The target is phage tail tube protein FII, a building block of the tube through which a bacteriophage delivers its DNA. The binding site is a surface of strands and adjoining loops that mixes small, nonpolar and charged side chains.

Target sequence: MNQVPEKLISFRVYEDGNDLLGVADVELPSLEAMTDTVKGAGIAGEVDSPVLGHYESMTVKLNWRTVVKSTVHLAQPKTHNLTLRGANQVYNAGTGEYKVASTKVTLRCIPKTTELGKFDVGTTGDAANEFEVIYINMTIDGKEVLEIDKYNYICKINGKDYLKDVRTALGL

The starting design is a helical minibinder of 82 residues: GPDEMMEEYEEKVEKLLEKGDLVSAMMESYEVLDELAKEAKEKGSKRAIELMEEAVEVMKEKLGLSEESAKSILKDYKKEVQ

In silico complex, binder last:
Amino acid sequence: MNQVPEKLISFRVYEDGNDLLGVADVELPSLEAMTDTVKGAGIAGEVDSPVLGHYESMTVKLNWRTVVKSTVHLAQPKTHNLTLRGANQVYNAGTGEYKVASTKVTLRCIPKTTELGKFDVGTTGDAANEFEVIYINMTIDGKEVLEIDKYNYICKINGKDYLKDVRTALGL
Amino acid sequence: GPDEMMEEYEEKVEKLLEKGDLVSAMMESYEVLDELAKEAKEKGSKRAIELMEEAVEVMKEKLGLSEESAKSILKDYKKEVQ
Repeated sequence: MNQVPEKLISFRVYEDGNDLLGVADVELPSLEAMTDTVKGAGIAGEVDSPVLGHYESMTVKLNWRTVVKSTVHLAQPKTHNLTLRGANQVYNAGTGEYKVASTKVTLRCIPKTTELGKFDVGTTGDAANEFEVIYINMTIDGKEVLEIDKYNYICKINGKDYLKDVRTALGL
Repeated sequence: GPDEMMEEYEEKVEKLLEKGDLVSAMMESYEVLDELAKEAKEKGSKRAIELMEEAVEVMKEKLGLSEESAKSILKDYKKEVQ
């Protein structure tokens, strides 16, 4: 029996365990499945697998209330590890009581675009960091529901491993 | 100190629960775990580790957090201490 969320998610954002103050919102990746089953090198084992677990470019965007030192730090040309810890209120039909469900999102990211905003008379609030996502893990209520690792050929959704055969073919 | 962090946390949670604001109480729970883990890591405080475990128990008992979530969260924060 699924619980029904009744309250907007609230969240905290971290980079390597350090709280990122000033983030107004986070735009999580869209999971867009690759629709092109090209028989490329043949080594990848992608041919004729309708559930390949391969996704187009995934991005995450942090929108800042105003530019801060962390905005510039995140532009460094290196991999950044981001963590989101969230919560929502759920109604438990079995007990008739409200409780909290936790959400954790872990991302390994490479900077793509850093928008520093404008030096203008008023505050613009247009600062943002956009990253290419090479790893995402999402855990809801203590259970992993999503893991994608593009370099290690991992795609797990609700515990099912959609790229196991590909990894075996590559000796992984 | 870690005892003062825990006392402040519990007071905030009590007030938030009186308003029925479970999500804010959970955010305060993440905050105190962040602070306790930092104290444990930077100062080697064993008391802070004990209080991390107590904070997770508050989350289960007062906020209805599942046992699975509680174990996962505590495991994460203990890794940060190491």

Its helix 2 lies across the strands from target Ser10 to Tyr14 and Arg85 to Gln89, while helix 4 and the loop before it reach toward target Val100, Lys104 and Asp141. All structures and binding changes here are computer predictions, with no laboratory measurement behind them. Each variant changes the binder and is compared with the baseline, the best design so far.

## Variant 1: position 65

Problem: What happens when Leu65, in the loop before helix 4, changes to Gln?

Solution: Predicted affinity is lower. Leu65 only grazes target Val100 and Ser102, whereas Gln hydrogen bonds to Ser102 and the Val100 backbone. However, binder Leu63 and Ser69 lose hydrogen bonds to the target backbone, and binder Met27 leaves target Ala87. These losses may outweigh the gains. The change is dropped.

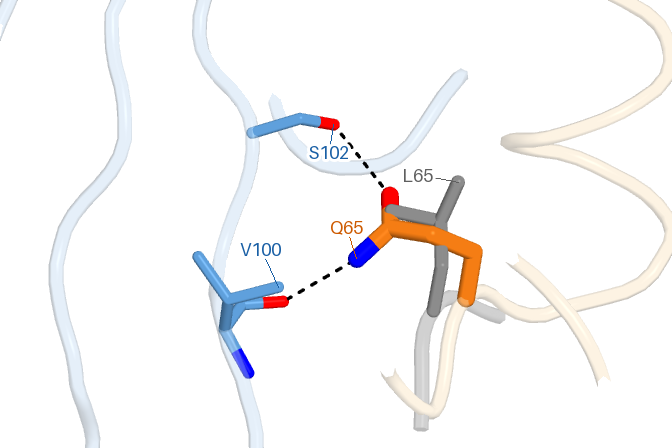
Leu65 to Gln beside target Val100 and Ser102, with the old side chain gray, the new one orange and target residues blue. Here and below, any dashes link polar atoms that lie close in one sampled model; the discussion ignores those that don't recur across predictions.

## Variant 2: positions 27 and 64

Problem: How does the design fare with Met27 to Arg in helix 2, plus Gly64 to Asp in the loop?

Solution: The pair has lower predicted affinity and is discarded. Met27 rests against target Ser10, Phe11 and Ala87; Arg gives this up and brings positive charge near target Arg12. Asp64 gains a backbone hydrogen bond to target Val100, which Gly hardly reaches. Repulsion is a plausible cause, but the changes cannot be judged separately.

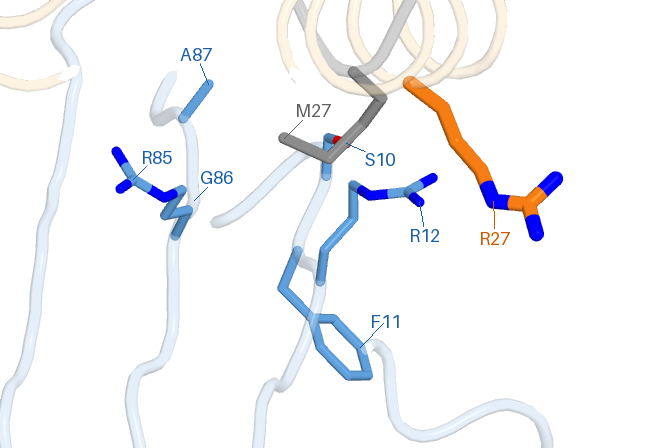
Met27 to Arg, with target Ser10, Phe11, Arg12 and Ala87.

## Variant 3: position 72

Problem: What does Ser72 to Tyr do in helix 4?

Solution: Predicted affinity is higher. Ser makes only a glancing contact with target Gly142, while Tyr lies against Lys104, Thr139 and Gly142. The broad ring probably covers surface that the short side chain leaves exposed. Tyr72 joins the baseline.

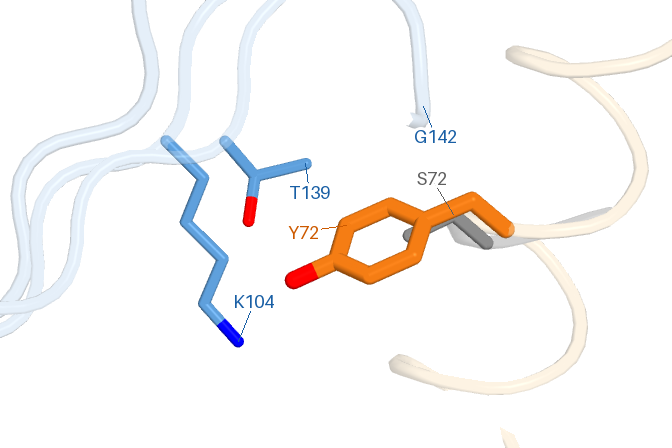
Ser72 to Tyr, with target Lys104, Thr139 and Gly142.

## Variant 4: position 27

Problem: What follows from Met27 to Ser in helix 2?

Solution: This variant has lower predicted affinity. In the current baseline, Met27 spans target Ser10, Phe11, Arg12, Gly86 and Ala87. Ser merely brushes Ser10 and Arg12, so it appears too short to bridge the neighboring strands. Met stays.

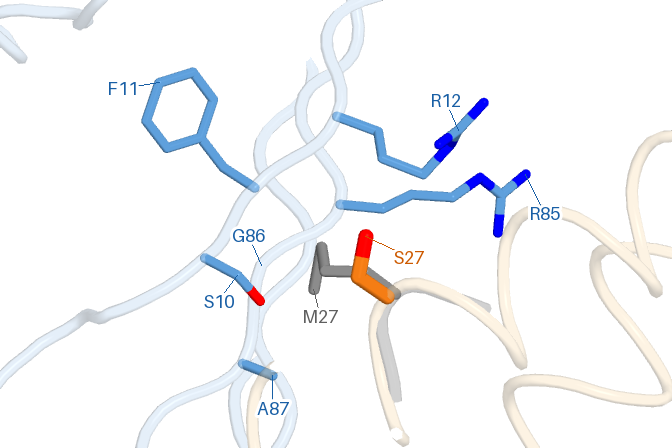
Met27 to Ser, with target Ser10, Phe11, Arg12, Gly86 and Ala87.

## Variant 5: position 77

Problem: How does Tyr77 to Asn, in helix 4, affect the design?

Solution: It lowers predicted affinity. Tyr77 both leans on target Arg85 and hydrogen bonds to it, while Asn scarcely reaches it. Binder Asp34 gains a salt bridge to Arg85, but this apparently does not replace the ring and its hydroxyl. Tyr is retained.

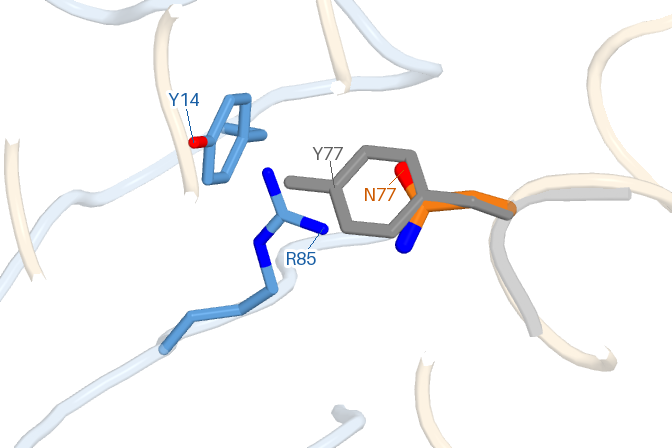
Tyr77 to Asn, with target Tyr14 and Arg85.

## Variant 6: position 30

Problem: What is the effect of Tyr30 to Ile in helix 2?

Solution: Predicted affinity is far lower. Tyr30 sits against target Arg12, Arg85 and Gly86 and hydrogen bonds to the Gly86 backbone. Ile keeps only the Arg85 contact. Nonpolar character alone seems insufficient without the reach and hydroxyl of Tyr, which stays.

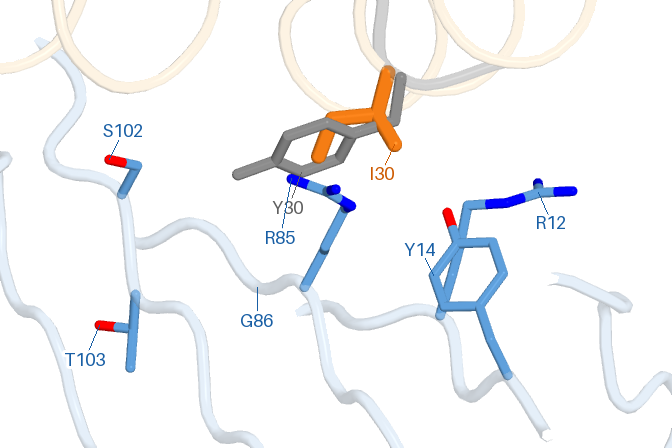
Tyr30 to Ile, with target Arg12, Arg85 and Gly86.

## Variant 7: position 34

Problem: What happens with Asp34 to Ala in helix 2?

Solution: The result is lower predicted affinity. Asp34 forms a salt bridge with target Arg12 and a hydrogen bond with target Tyr14, despite lying near the like-charged target Asp19. Ala makes no lasting contact, and binder Glu80 loses its salt bridge to target Arg85. The polar bonds of Asp seem worth the nearby repulsion, and it remains.

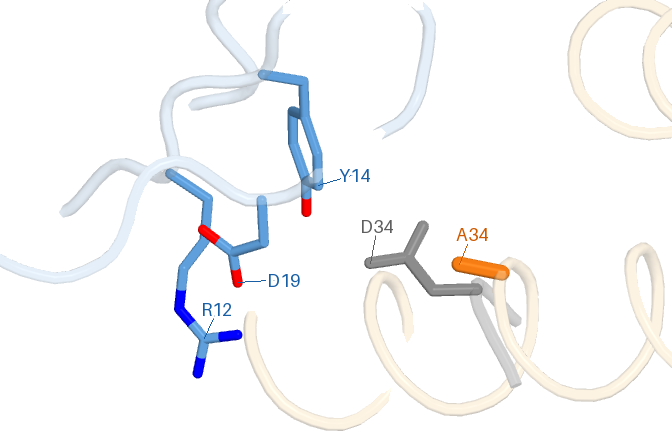
Asp34 to Ala, with target Arg12, Tyr14 and Asp19.

## Variant 8: positions 27 and 76

Problem: What comes of Met27 to Tyr in helix 2, together with Asp76 to Ser in helix 4?

Solution: Predicted affinity is much lower, and neither change is kept. The binder cannot be placed reliably on the target, so its new contacts are unknown. A rigid ring might fit poorly where Met lies across the strands, and Ser cannot make the salt bridges of Asp76 to target Arg85 and Lys104. Either or both could be responsible.

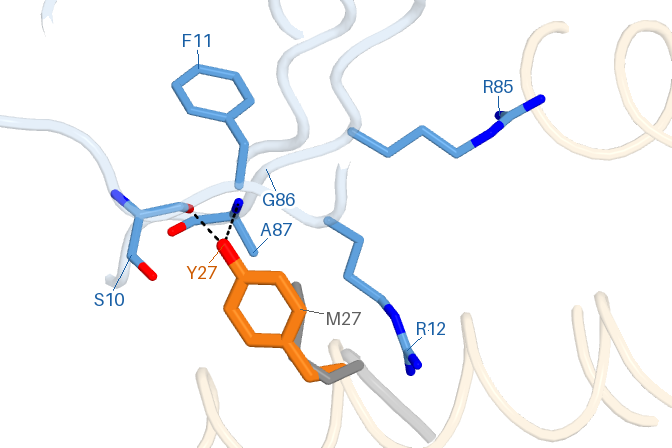
Met27 to Tyr, with target Ser10, Phe11, Arg12, Gly86 and Ala87.

## Variant 9: position 34

Problem: How does the design respond to Asp34 to Tyr in helix 2?

Solution: Predicted affinity comes out lower. Tyr contacts target Tyr14 and Asp19 and hydrogen bonds to the target backbone at Gly17 and Asp19. Yet the salt bridge to target Arg12 is gone, as with Ala, and binder Tyr30 again loses touch with that arginine. Charge seems to matter more than size here, so Asp stays.

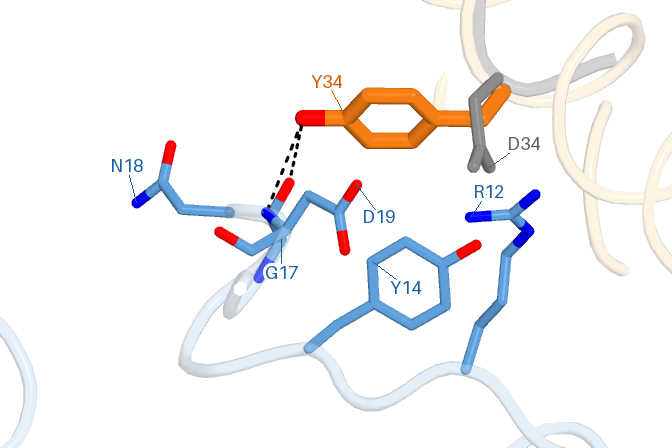
Asp34 to Tyr, with target Arg12, Tyr14, Gly17 and Asp19.

## Variant 10: position 31

Problem: What does Glu31 to Tyr do in helix 2?

Solution: Predicted affinity is about the same. Both side chains rest on target Arg12, but only Glu forms a salt bridge. The ring may compensate, or the bridge may add little while binder Asp34 pairs with the same arginine. The baseline keeps Glu.

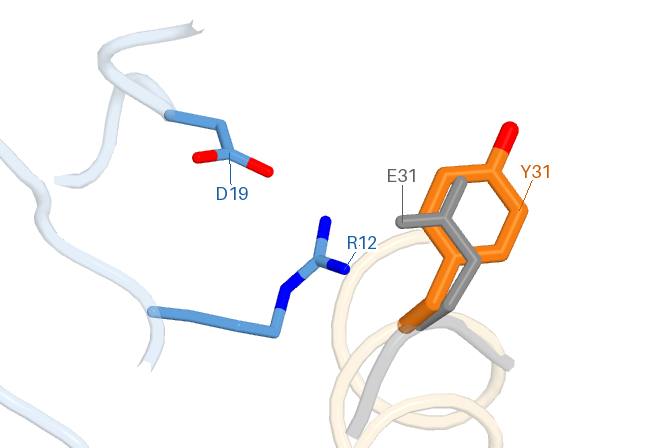
Glu31 to Tyr, with target Arg12 and Asp19.

## Variant 11: position 69

Problem: What follows when Ser69, in helix 4, changes to Gly?

Solution: The change gives higher predicted affinity and enters the baseline. Ser69 presses against target Asp141 and hydrogen bonds to it and its backbone; Gly leaves just a hydrogen bond between backbones. The contacts do not explain the gain, though removing the side chain might let the helix settle closer to the target loop.

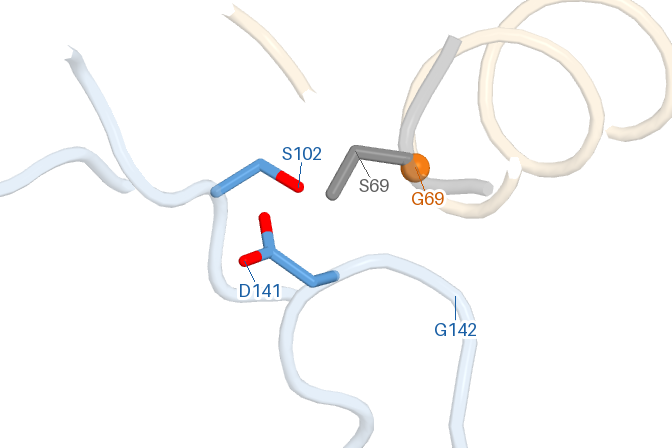
Ser69 to Gly, with target Ser102, Asp141 and Gly142.

## Variant 12: positions 63 and 68

Problem: What is the effect of Leu63 to Ile in helix 3, combined with Glu68 to Arg in helix 4?

Solution: Together they make predicted affinity higher, and both are carried forward. Ile63 nestles against target Val100, and the backbone hydrogen bond to that residue passes from binder Leu63 to Gly64. Arg68 gives up the salt bridge Glu makes with target Lys143, but stays against target Gly142 and bonds to the backbone of target Asp141. Binder Ser66 also gains a hydrogen bond to Asp141 as binder Gly69 loses its own. The rearranged segment may fit better, but neither change can be credited alone.

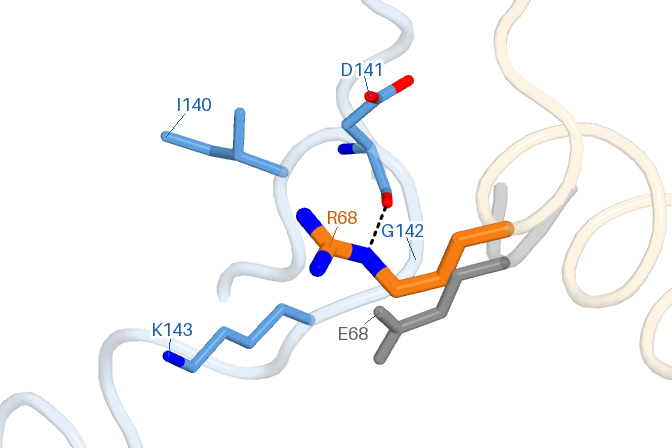
Glu68 to Arg, with target Asp141, Gly142 and Lys143.

## Variant 13: position 76

Problem: How does Asp76 to Arg, in helix 4, fare?

Solution: Predicted affinity is far lower. Asp76 forms salt bridges with target Arg85 and Lys104. Arg loses them and sets its own positive charge beside Lys104. Replacing attraction with repulsion probably accounts for the drop, and Asp is retained.

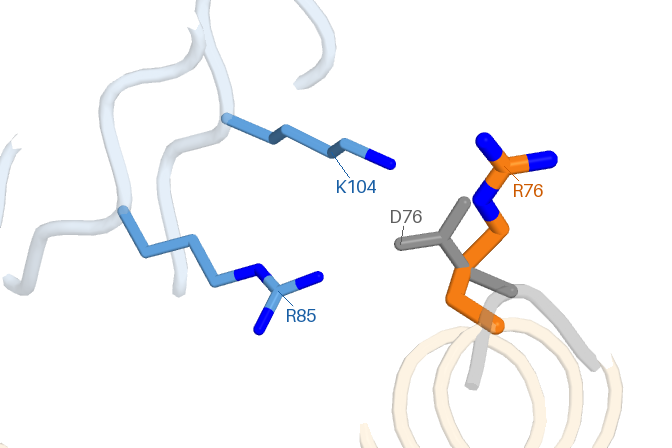
Asp76 to Arg, with target Arg85 and Lys104.

## Variant 14: positions 23 and 34

Problem: What happens with Val23 to Met and Asp34 to Val, both in helix 2?

Solution: Lower affinity is predicted, so both are dropped. Met23 keeps target Ala87, Asn88 and Gln89 and reaches target Val100, but leaves target Leu8, Ile9 and Ser10. Val34 touches target Tyr14 without the hydrogen bond or the salt bridge to target Arg12. The outcome fits the earlier replacements of Asp34, leaving the role of Met23 uncertain.

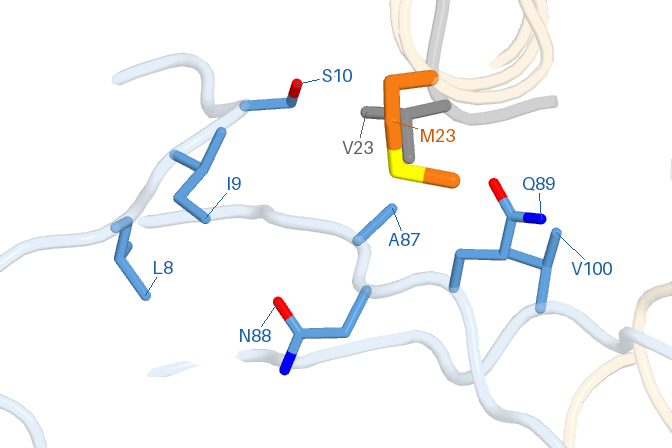
Val23 to Met, with target Leu8 to Ser10, Ala87 to Gln89 and Val100.

## Variant 15: position 30

Problem: What comes of Tyr30 to Gln in helix 2?

Solution: This variant has much lower predicted affinity. Gln only skims target Arg12, Arg85 and Gly86 and misses the hydrogen bond Tyr makes to the Gly86 backbone. Taken with the Ile result, this suggests that the position needs both a broad surface and a well-placed polar tip. Tyr stays.

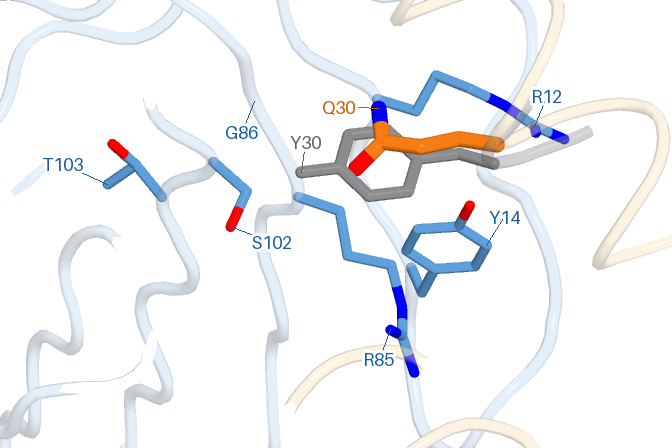
Tyr30 to Gln, with target Arg12, Arg85 and Gly86.

## Variant 16: position 23

Problem: How does Val23 to Ile, in helix 2, affect the design?

Solution: Predicted affinity is essentially unchanged. Like Met, Ile holds on to target Ala87, Asn88 and Gln89 while losing Leu8, Ile9 and Ser10, so those lost contacts may contribute little. The baseline keeps Val.

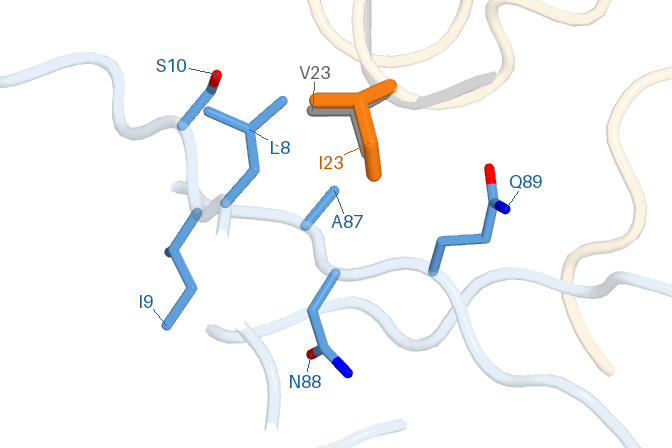
Val23 to Ile, with target Leu8 to Ser10 and Ala87 to Gln89.

## Variant 17: positions 2 and 27

Problem: What follows from Pro2 to Leu in helix 1, plus Met27 to Glu in helix 2?

Solution: Predicted affinity ends up far lower, and neither change is kept. Position 2 has no persistent target contact before or after. Glu27 trades the broad packing of Met for faint contact with target Ser10 and Arg12, and binder Glu31 loses its salt bridge to Arg12. Position 27 is the likelier cause, although this variant does not isolate it.

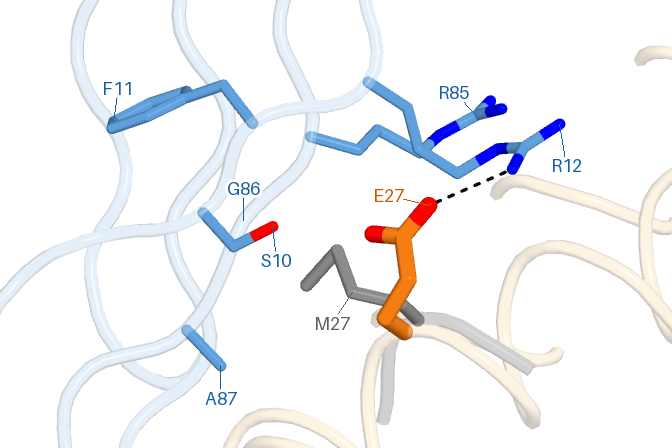
Met27 to Glu, with target Ser10, Phe11, Arg12, Gly86 and Ala87.

## Variant 18: position 65

Problem: What does Leu65 to Asn do in the loop before helix 4?

Solution: Predicted affinity holds about steady. Leu65 now rests on target Val100; Asn instead hydrogen bonds to the Val100 backbone and to target Ser102 and Asp141. Meanwhile, binder Ile63 leaves Val100, and binder Met27 leaves target Gly86 and Ala87. As with Gln, new hydrogen bonds come with losses elsewhere, which here seem to cancel them. Leu remains.

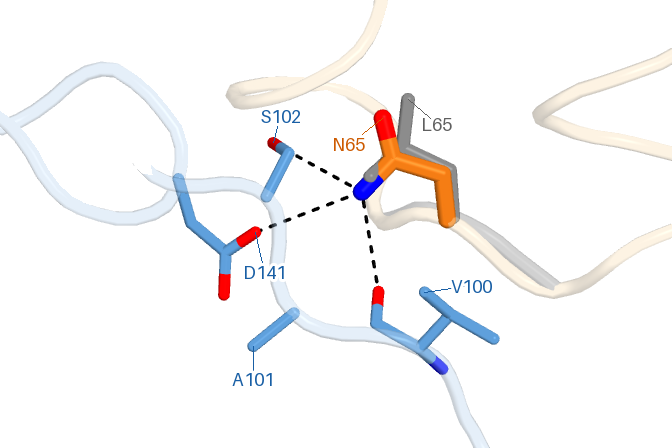
Leu65 to Asn, with target Val100, Ser102 and Asp141.

## What the predictions favor

The best design is variant 12, which carries Leu63 to Ile, Glu68 to Arg, Ser69 to Gly and Ser72 to Tyr. Its interface is modelled with confidence, and its predicted affinity is far higher than that of the starting design.

Final sequence: GPDEMMEEYEEKVEKLLEKGDLVSAMMESYEVLDELAKEAKEKGSKRAIELMEEAVEVMKEKIGLSERGAKYILKDYKKEVQ

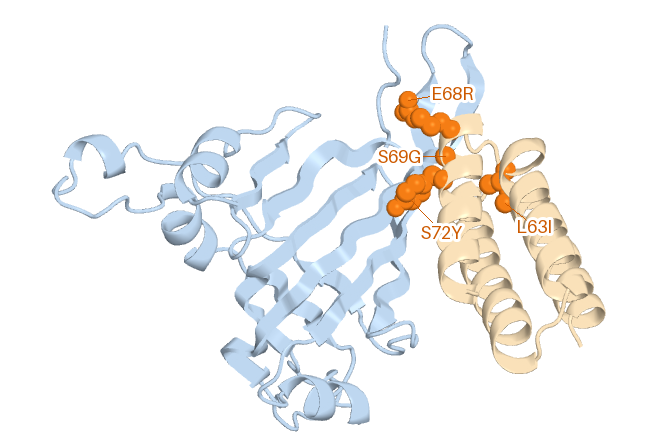
The final complex, with the target pale blue, the binder pale orange and side chains that differ from the start as orange spheres.

On binder helix 2, the predictions favor long, flexible, nonpolar Met27 across the strands, Tyr30 reaching the backbone of target Gly86, and acidic Asp34 beside target Arg12 and Tyr14. Position 23 accepts Val or Ile, and position 31 accepts Glu or Tyr. Binder Leu22 and Met26 add nonpolar contacts but are untested.

On helix 4, they favor acidic Asp76 between target Arg85 and Lys104, Tyr77 against Arg85, Tyr72 over target Thr139 and Gly142, and tiny Gly69 by the target loop. Ile63 and Arg68 are supported only as a pair.

The predictions argue against shortening Met27, replacing Tyr30 or Tyr77 with smaller side chains, removing the charge of Asp34, or placing a positive charge at position 76. Extra hydrogen bonds from position 65 bring no predicted gain, so a new contact is best weighed against whatever it displaces.